The target is the DNA-binding protein HU-beta: MMNKAELLSTVAERAAMSKKDTARVVDTLMDTIAEALAKGEKVQLVGFGNFEVRERSARKGRNPQTGEEIQIQASKTPAFKPGKALKEKVV

The starting binder is a nanobody, numbered sequentially along its chain: QVQLVESGGGSVQAGGSLRLSCAASGQTDDIYRLGWFRQAPGKEREGVAALIPAIGSTYYADSVKGRFTVSLDNAKNTVYLQMNSLKPEDTALYYCAALDVGRGFTPVFRGFDYWGQGTQVTVSA

The two are predicted to dock like this:
Amino acid sequence: MMNKAELLSTVAERAAMSKKDTARVVDTLMDTIAEALAKGEKVQLVGFGNFEVRERSARKGRNPQTGEEIQIQASKTPAFKPGKALKEKVV
Amino acid sequence: QVQLVESGGGSVQAGGSLRLSCAASGQTDDIYRLGWFRQAPGKEREGVAALIPAIGSTYYADSVKGRFTVSLDNAKNTVYLQMNSLKPEDTALYYCAALDVGRGFTPVFRGFDYWGQGTQVTVSA
Repeated sequence: MMNKAELLSTVAERAAMSKKDTARVVDTLMDTIAEALAKGEKVQLVGFGNFEVRERSARKGRNPQTGEEIQIQASKTPAFKPGKALKEKVV
Repeated sequence: QVQLVESGGGSVQAGGSLRLSCAASGQTDDIYRLGWFRQAPGKEREGVAALIPAIGSTYYADSVKGRFTVSLDNAKNTVYLQMNSLKPEDTALYYCAALDVGRGFTPVFRGFDYWGQGTQVTVSA
């Protein structure tokens, strides 16, 4: 398993950049994606994948033990949809 | 290493304003996120405001939105907390905090590495 610190060191080495500058770029990248998603925007990295927010609308359901109608609240969750090029790297 | 020194605390009547300052020194280029926290007697420390200099984003606790503003003067390595429309509930010891590059993307008010000594704010009814 590669943790964040190991990933940063590897990227810094491969890109011939300082660890400090690499760390700043990676932190900024992650926060930029998160802020776009918070606005309801998608982030598309063609070939790699898309970051997006999935929403589930409020709806009615049924308590399986009592049979009573229940309210299921709306929710949002961030999601990643892998792109074709990334999927092919795993096969 | 980063050192943080708060100033500007004091006593003020409800409805008043104060501006807190936090001077950062040392390896300040390593700072990714800056934050203000507060702790009232007998309560847990809570996040108040945060700023990410690289992207200019600011964050506020719900209890202070619209009243408090965080800002940064890069030339002076000083972060400010402008506190307007102060309430007795804002009475607390206020701390400045900083989080290192590479330690970002955590909950906004979690994981801070460096802390100041605190400056007291007292708001009388």

Every structure and every effect on binding described here is a computational prediction, not a measurement.

Should the binder with I52K and Y59N bind worse than the starting design? No, it is predicted to bind about as well, so the start remains the baseline. In CDR2, Ile52 only grazes the target's Asp31, whereas Lys52 forms a salt bridge with it. Asn59, however, loses Tyr59's hydrogen bond to target Glu35, and several CDR1 contacts rearrange. The gains and losses may cancel.

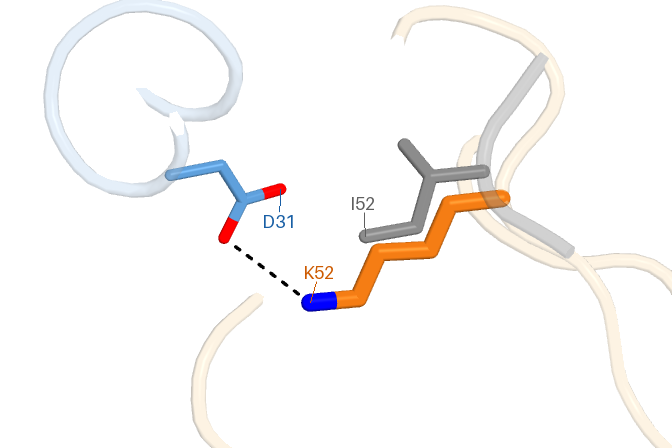
I52K beside target Asp31, with the old side chain gray, the new one orange and the target blue. Throughout, dashed lines are the polar contacts of just the one model drawn; some don't hold up in repeat predictions, and the text doesn't count them.

Is G104N expected to enhance or reduce affinity? It is expected to enhance it, and this mutant becomes the baseline. In CDR3, Gly104 made a backbone hydrogen bond to target Asp27, while Asn104 merely brushes target Lys4. The backbone bond to Lys4 passes from binder Gly102 to Arg103, so the benefit may lie in how the loop settles.

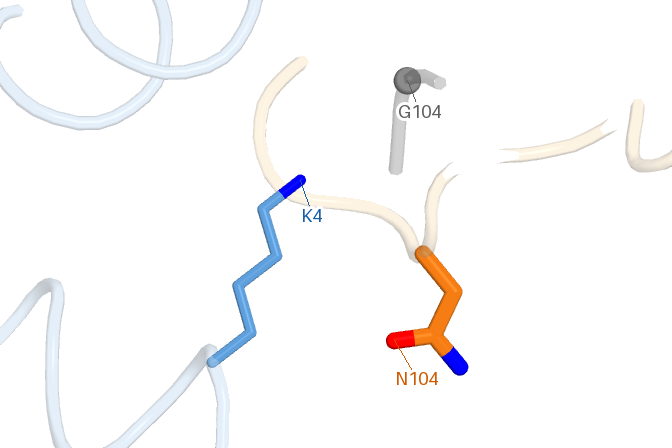
G104N near target Lys4, with the old binder laid onto the new pose.

Does binding rise after G102Y? No, predicted binding falls steeply. Gly102 in CDR3 hydrogen-bonds through its backbone to target Asp27, and the mutant cannot be placed reliably on the target. Such a close backbone approach probably leaves no room for a ring.

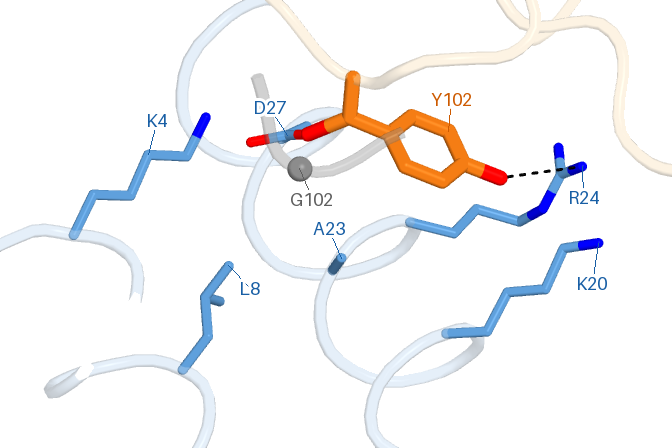
G102Y among target residues including Lys4, Ala23, Arg24 and Asp27.

Should the I52L mutant bind worse than the baseline? Yes, it is predicted to be far worse. Ile52 makes only glancing contact with target Asp31, yet with leucine no dependable pose emerges. The contacts do not explain so large an effect.

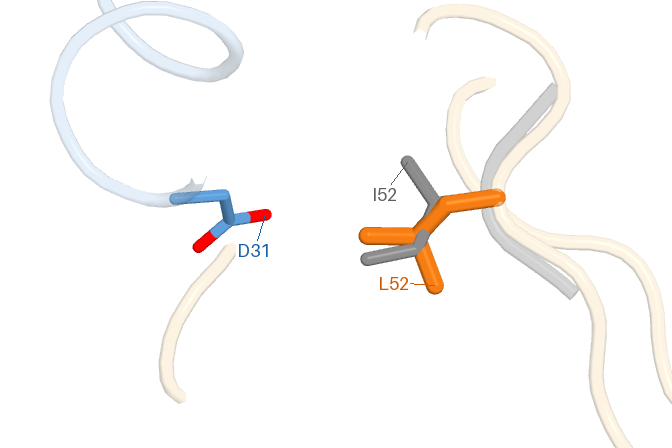
I52L beside target Asp31.

Are D30E, I55D, S57K and Y59F together expected to strengthen or weaken binding? They are expected to weaken it greatly. In the baseline, binder Asp30 forms a salt bridge with target Lys20, Ile55 lies near target Asp31 and Glu35, and Ser57 and Tyr59 both hydrogen-bond to that glutamate. The mutant's pose is uncertain. Removing both hydroxyls and adding a negative charge beside acidic residues could each hurt, but no single mutation can be blamed.

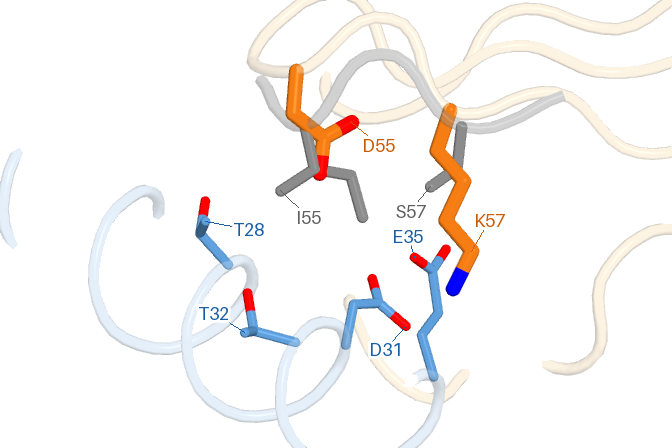
I55D and S57K laid onto the baseline's pose, with target Thr28, Asp31, Thr32 and Glu35.

Does affinity go up with D29E, I31D, S57R and F105N? No, computed affinity drops sharply, and no convincing complex forms. Beforehand, the backbones of binder Asp29 and Ile31 bond to target Arg24, Ser57 bonds to target Glu35, and Phe105 rests against target Met30. A small polar asparagine is plausibly a poor partner for methionine, and arginine may not fit where serine did, though these effects are not separated.

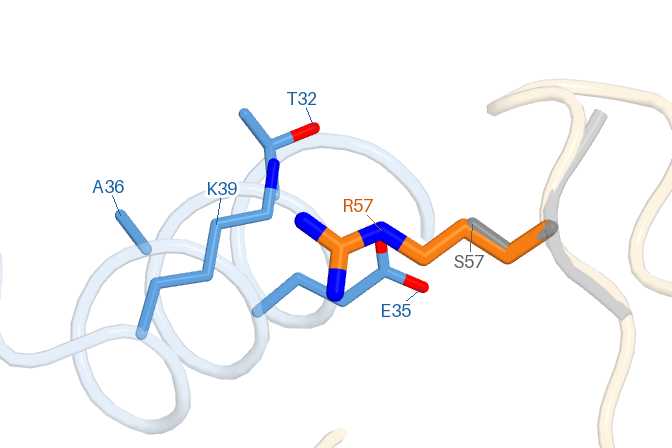
S57R laid onto the baseline's pose, with target Thr32, Glu35, Ala36 and Lys39.

Would L99K with F105Y leave the binder weaker than the baseline? No, it is predicted to bind better, and both mutations are carried forward. In CDR3, Tyr105 keeps the ring against target Met30, and its hydroxyl adds a hydrogen bond to target Asp31. Position 99 has no lasting target contact before or after. Tyrosine is thus the likelier contributor, although Lys99 could act indirectly.

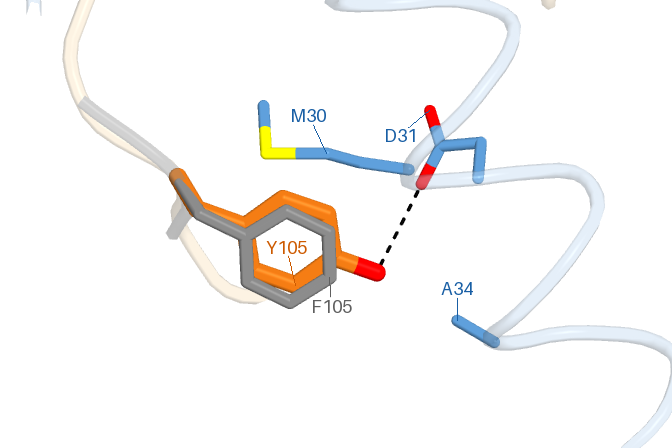
F105Y with target Met30, Asp31 and Ala34.

Is the pair N104G and Y105F likely to enhance or reduce affinity? The prediction is a large reduction. Phe105 lies against target Met30, Asp31 and Ala34 but cannot make tyrosine's hydrogen bond. Gly104 skims target Lys4 as asparagine did, yet binder Arg103 loses its backbone bond to that lysine. This fits the idea that Asn104 helps position the loop.

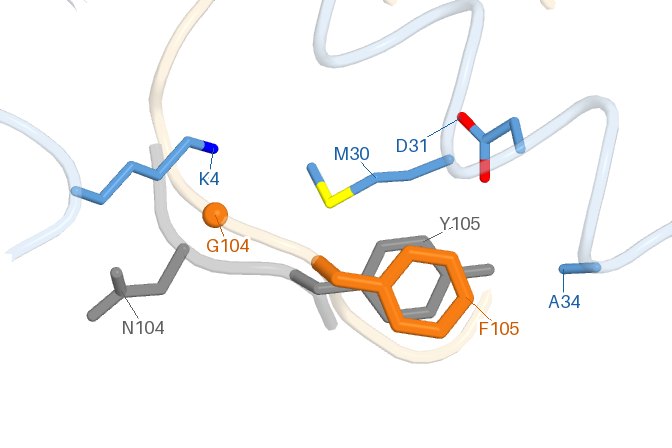
Y105F and N104G with target Lys4, Met30, Asp31 and Ala34.

Does binding improve after D30S, A54V, V101P and Y105F? No, modelled binding falls a long way. Ser30 and Val54 sit more snugly against target Lys20 and Thr28, respectively, and Pro101 covers target Ala23 and Arg24 as valine did. Phe105 again lacks the bond to target Asp31. That loss may matter, and proline may constrain CDR3, but the contacts only partly account for the size of the drop.

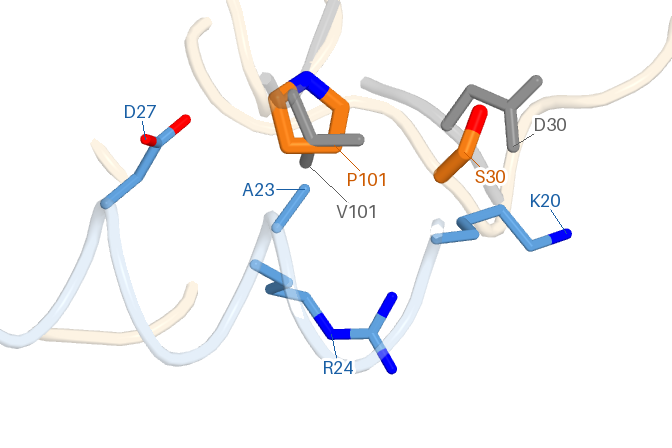
V101P and D30S with target Lys20, Ala23, Arg24 and Asp27.

Should a mutant carrying S57D and Y105R bind less well than the baseline? Yes, it is predicted to bind far less well, with no trustworthy pose. Asp57 would put a negative charge where serine bonded to target Glu35. Arg105 might in principle pair with target Asp31, but it gives up the ring that covered target Met30. Either could be costly.

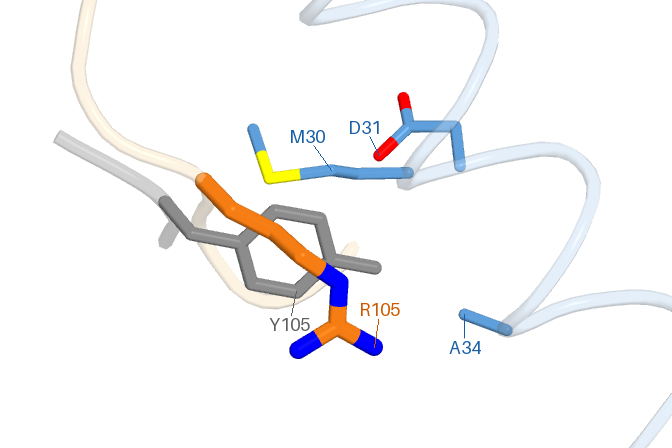
Y105R with target Met30, Asp31 and Ala34.

Are I52V, R103S, Y105F and T106G expected to raise or lower affinity? They are expected to lower it. Val52 still grazes target Asp31, Ser103 keeps the backbone bond to target Lys4, and position 106 makes no steady contact either way. The visible loss is once more Tyr105's hydrogen bond to target Asp31, a plausible but unproven cause.

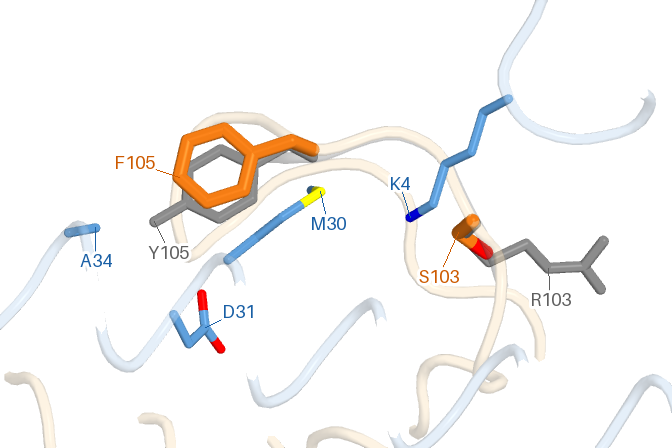
Y105F and R103S with target Lys4, Met30, Asp31 and Ala34.

Does L34V increase binding? No, predicted binding stays about level, and the baseline is unchanged. Neither leucine nor valine at this CDR1 position steadily touches the target, which may be why the swap matters so little.

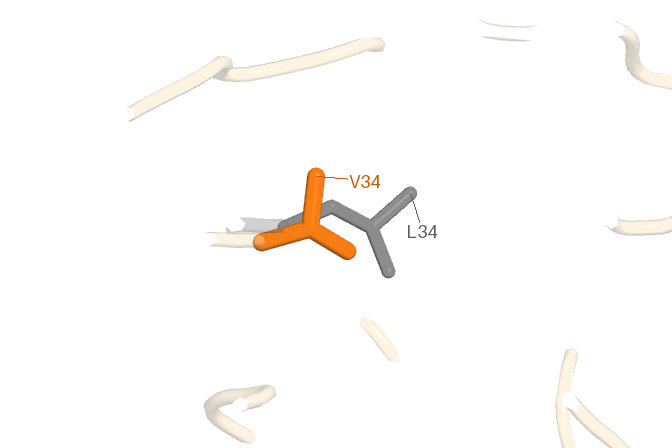
L34V, with no target residue close enough to be drawn.

Should D29Y with Y32D bind worse than the baseline? Yes, the predicted binding is worse. Tyr32 in CDR1 lies across target Asp27, Thr28 and Asp31, hydrogen-bonding to Asp31 and the backbone of Asp27. Asp32 instead brings a negative charge close to both aspartates, probably repelling them. The backbone bonds from binder positions 29 and 31 to target Arg24 also disappear, as does Tyr105's hydrogen bond, and closer CDR2 packing apparently does not compensate.

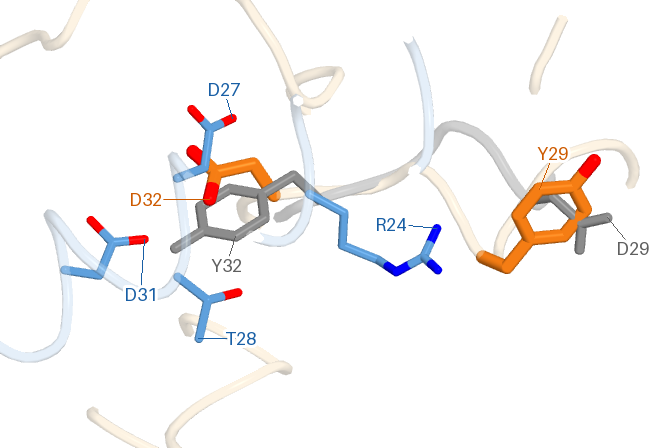
Y32D and D29Y with target Arg24, Asp27, Thr28 and Asp31.

Is Y59E expected to help or harm affinity? It is expected to harm it. Tyr59 hydrogen-bonds to target Glu35, whereas Glu59 finds no stable partner on the target. A carboxylate cannot stand in for a hydroxyl as a donor, and the loss seems to outweigh a new salt bridge between binder Arg33 and target Asp31.

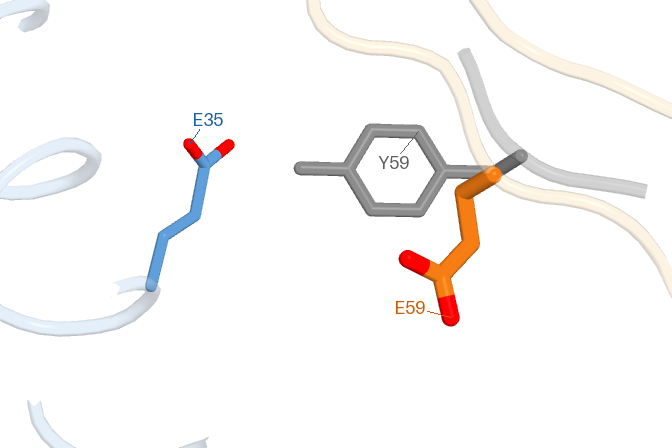
Y59E with target Glu35.

Does binding rise with L34V, I55M, D100F and P107G? Yes, predicted binding rises, and all four mutations enter the baseline. Ile55 leaned on target Glu35, while the longer, flexible Met55 also reaches target Thr28 and Asp31. Binder Tyr105 now packs against Asp31 too. The other mutated positions make no steady target contact, and L34V alone was neutral. Methionine is the most visible explanation, but Phe100 and Gly107 could help by reshaping CDR3.

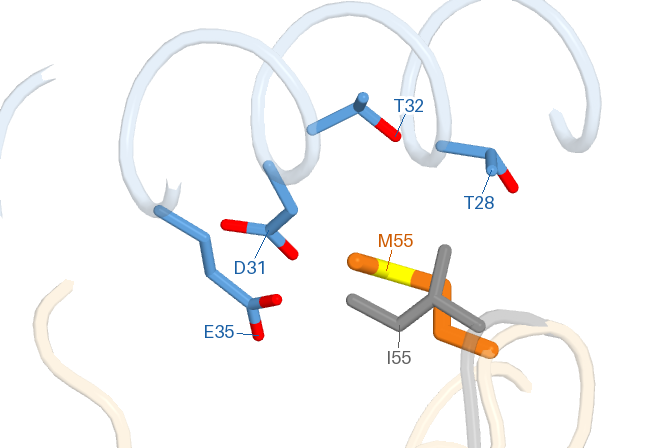
I55M with target Thr28, Asp31, Thr32 and Glu35.

Would M55I with V101Y bind more weakly than the baseline? Yes, it is predicted to bind much more weakly. Ile55 no longer reaches target Thr28, while Tyr101 adds target Asp27 to valine's contacts with Ala23 and Arg24. Meanwhile, binder Ile31, Tyr32 and Tyr59 lose hydrogen bonds to the target's Arg24, Asp27 backbone and Glu35, respectively. The bulky ring may push the binder out of place, though its effect is not isolated.

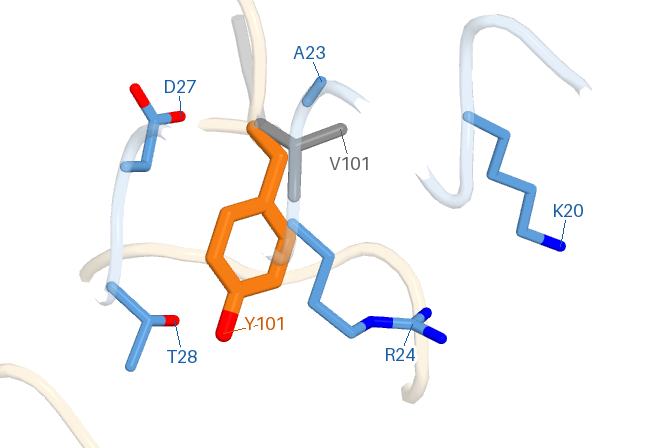
V101Y with target Lys20, Ala23, Arg24, Asp27 and Thr28.

The best design overall carries L34V, I55M, L99K, D100F, G104N, F105Y and P107G, and is predicted to bind far better than the start: QVQLVESGGGSVQAGGSLRLSCAASGQTDDIYRVGWFRQAPGKEREGVAALIPAMGSTYYADSVKGRFTVSLDNAKNTVYLQMNSLKPEDTALYYCAAKFVGRNYTGVFRGFDYWGQGTQVTVSA

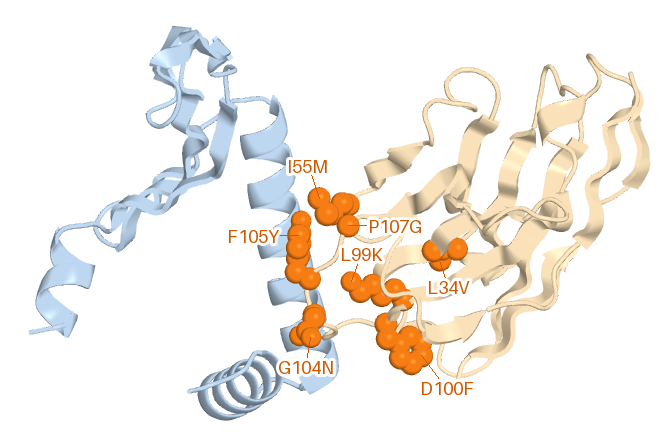
The final complex, with the target pale blue, the binder pale orange and the side chains that differ from the start as orange spheres.

The predictions favor a binder that meets HU-beta's acidic helical face with hydroxyls and uncharged packing. Tyr32 and Tyr105 both hydrogen-bond to target Asp31 while their rings cover the nearby surface, and Ser57 and Tyr59 bond to target Glu35. A flexible methionine at binder position 55 appears to suit the stretch from target Thr28 to Glu35, and compact Val101 fits against target Ala23 and Arg24. Backbone bonds complete the interface, from binder Asp29 and Ile31 to target Arg24, Gly102 to target Asp27, and Arg103 to target Lys4, with asparagine favored over glycine at neighboring position 104.

The predictions disfavor tyrosine at binder position 102, leucine at 52 and glutamate at 59. Less certainly, because the mutations came in groups, they also argue against acidic side chains at 32, 55 and 57, long basic ones at 57, proline or tyrosine at 101, and losing either the ring or the hydroxyl of Tyr105.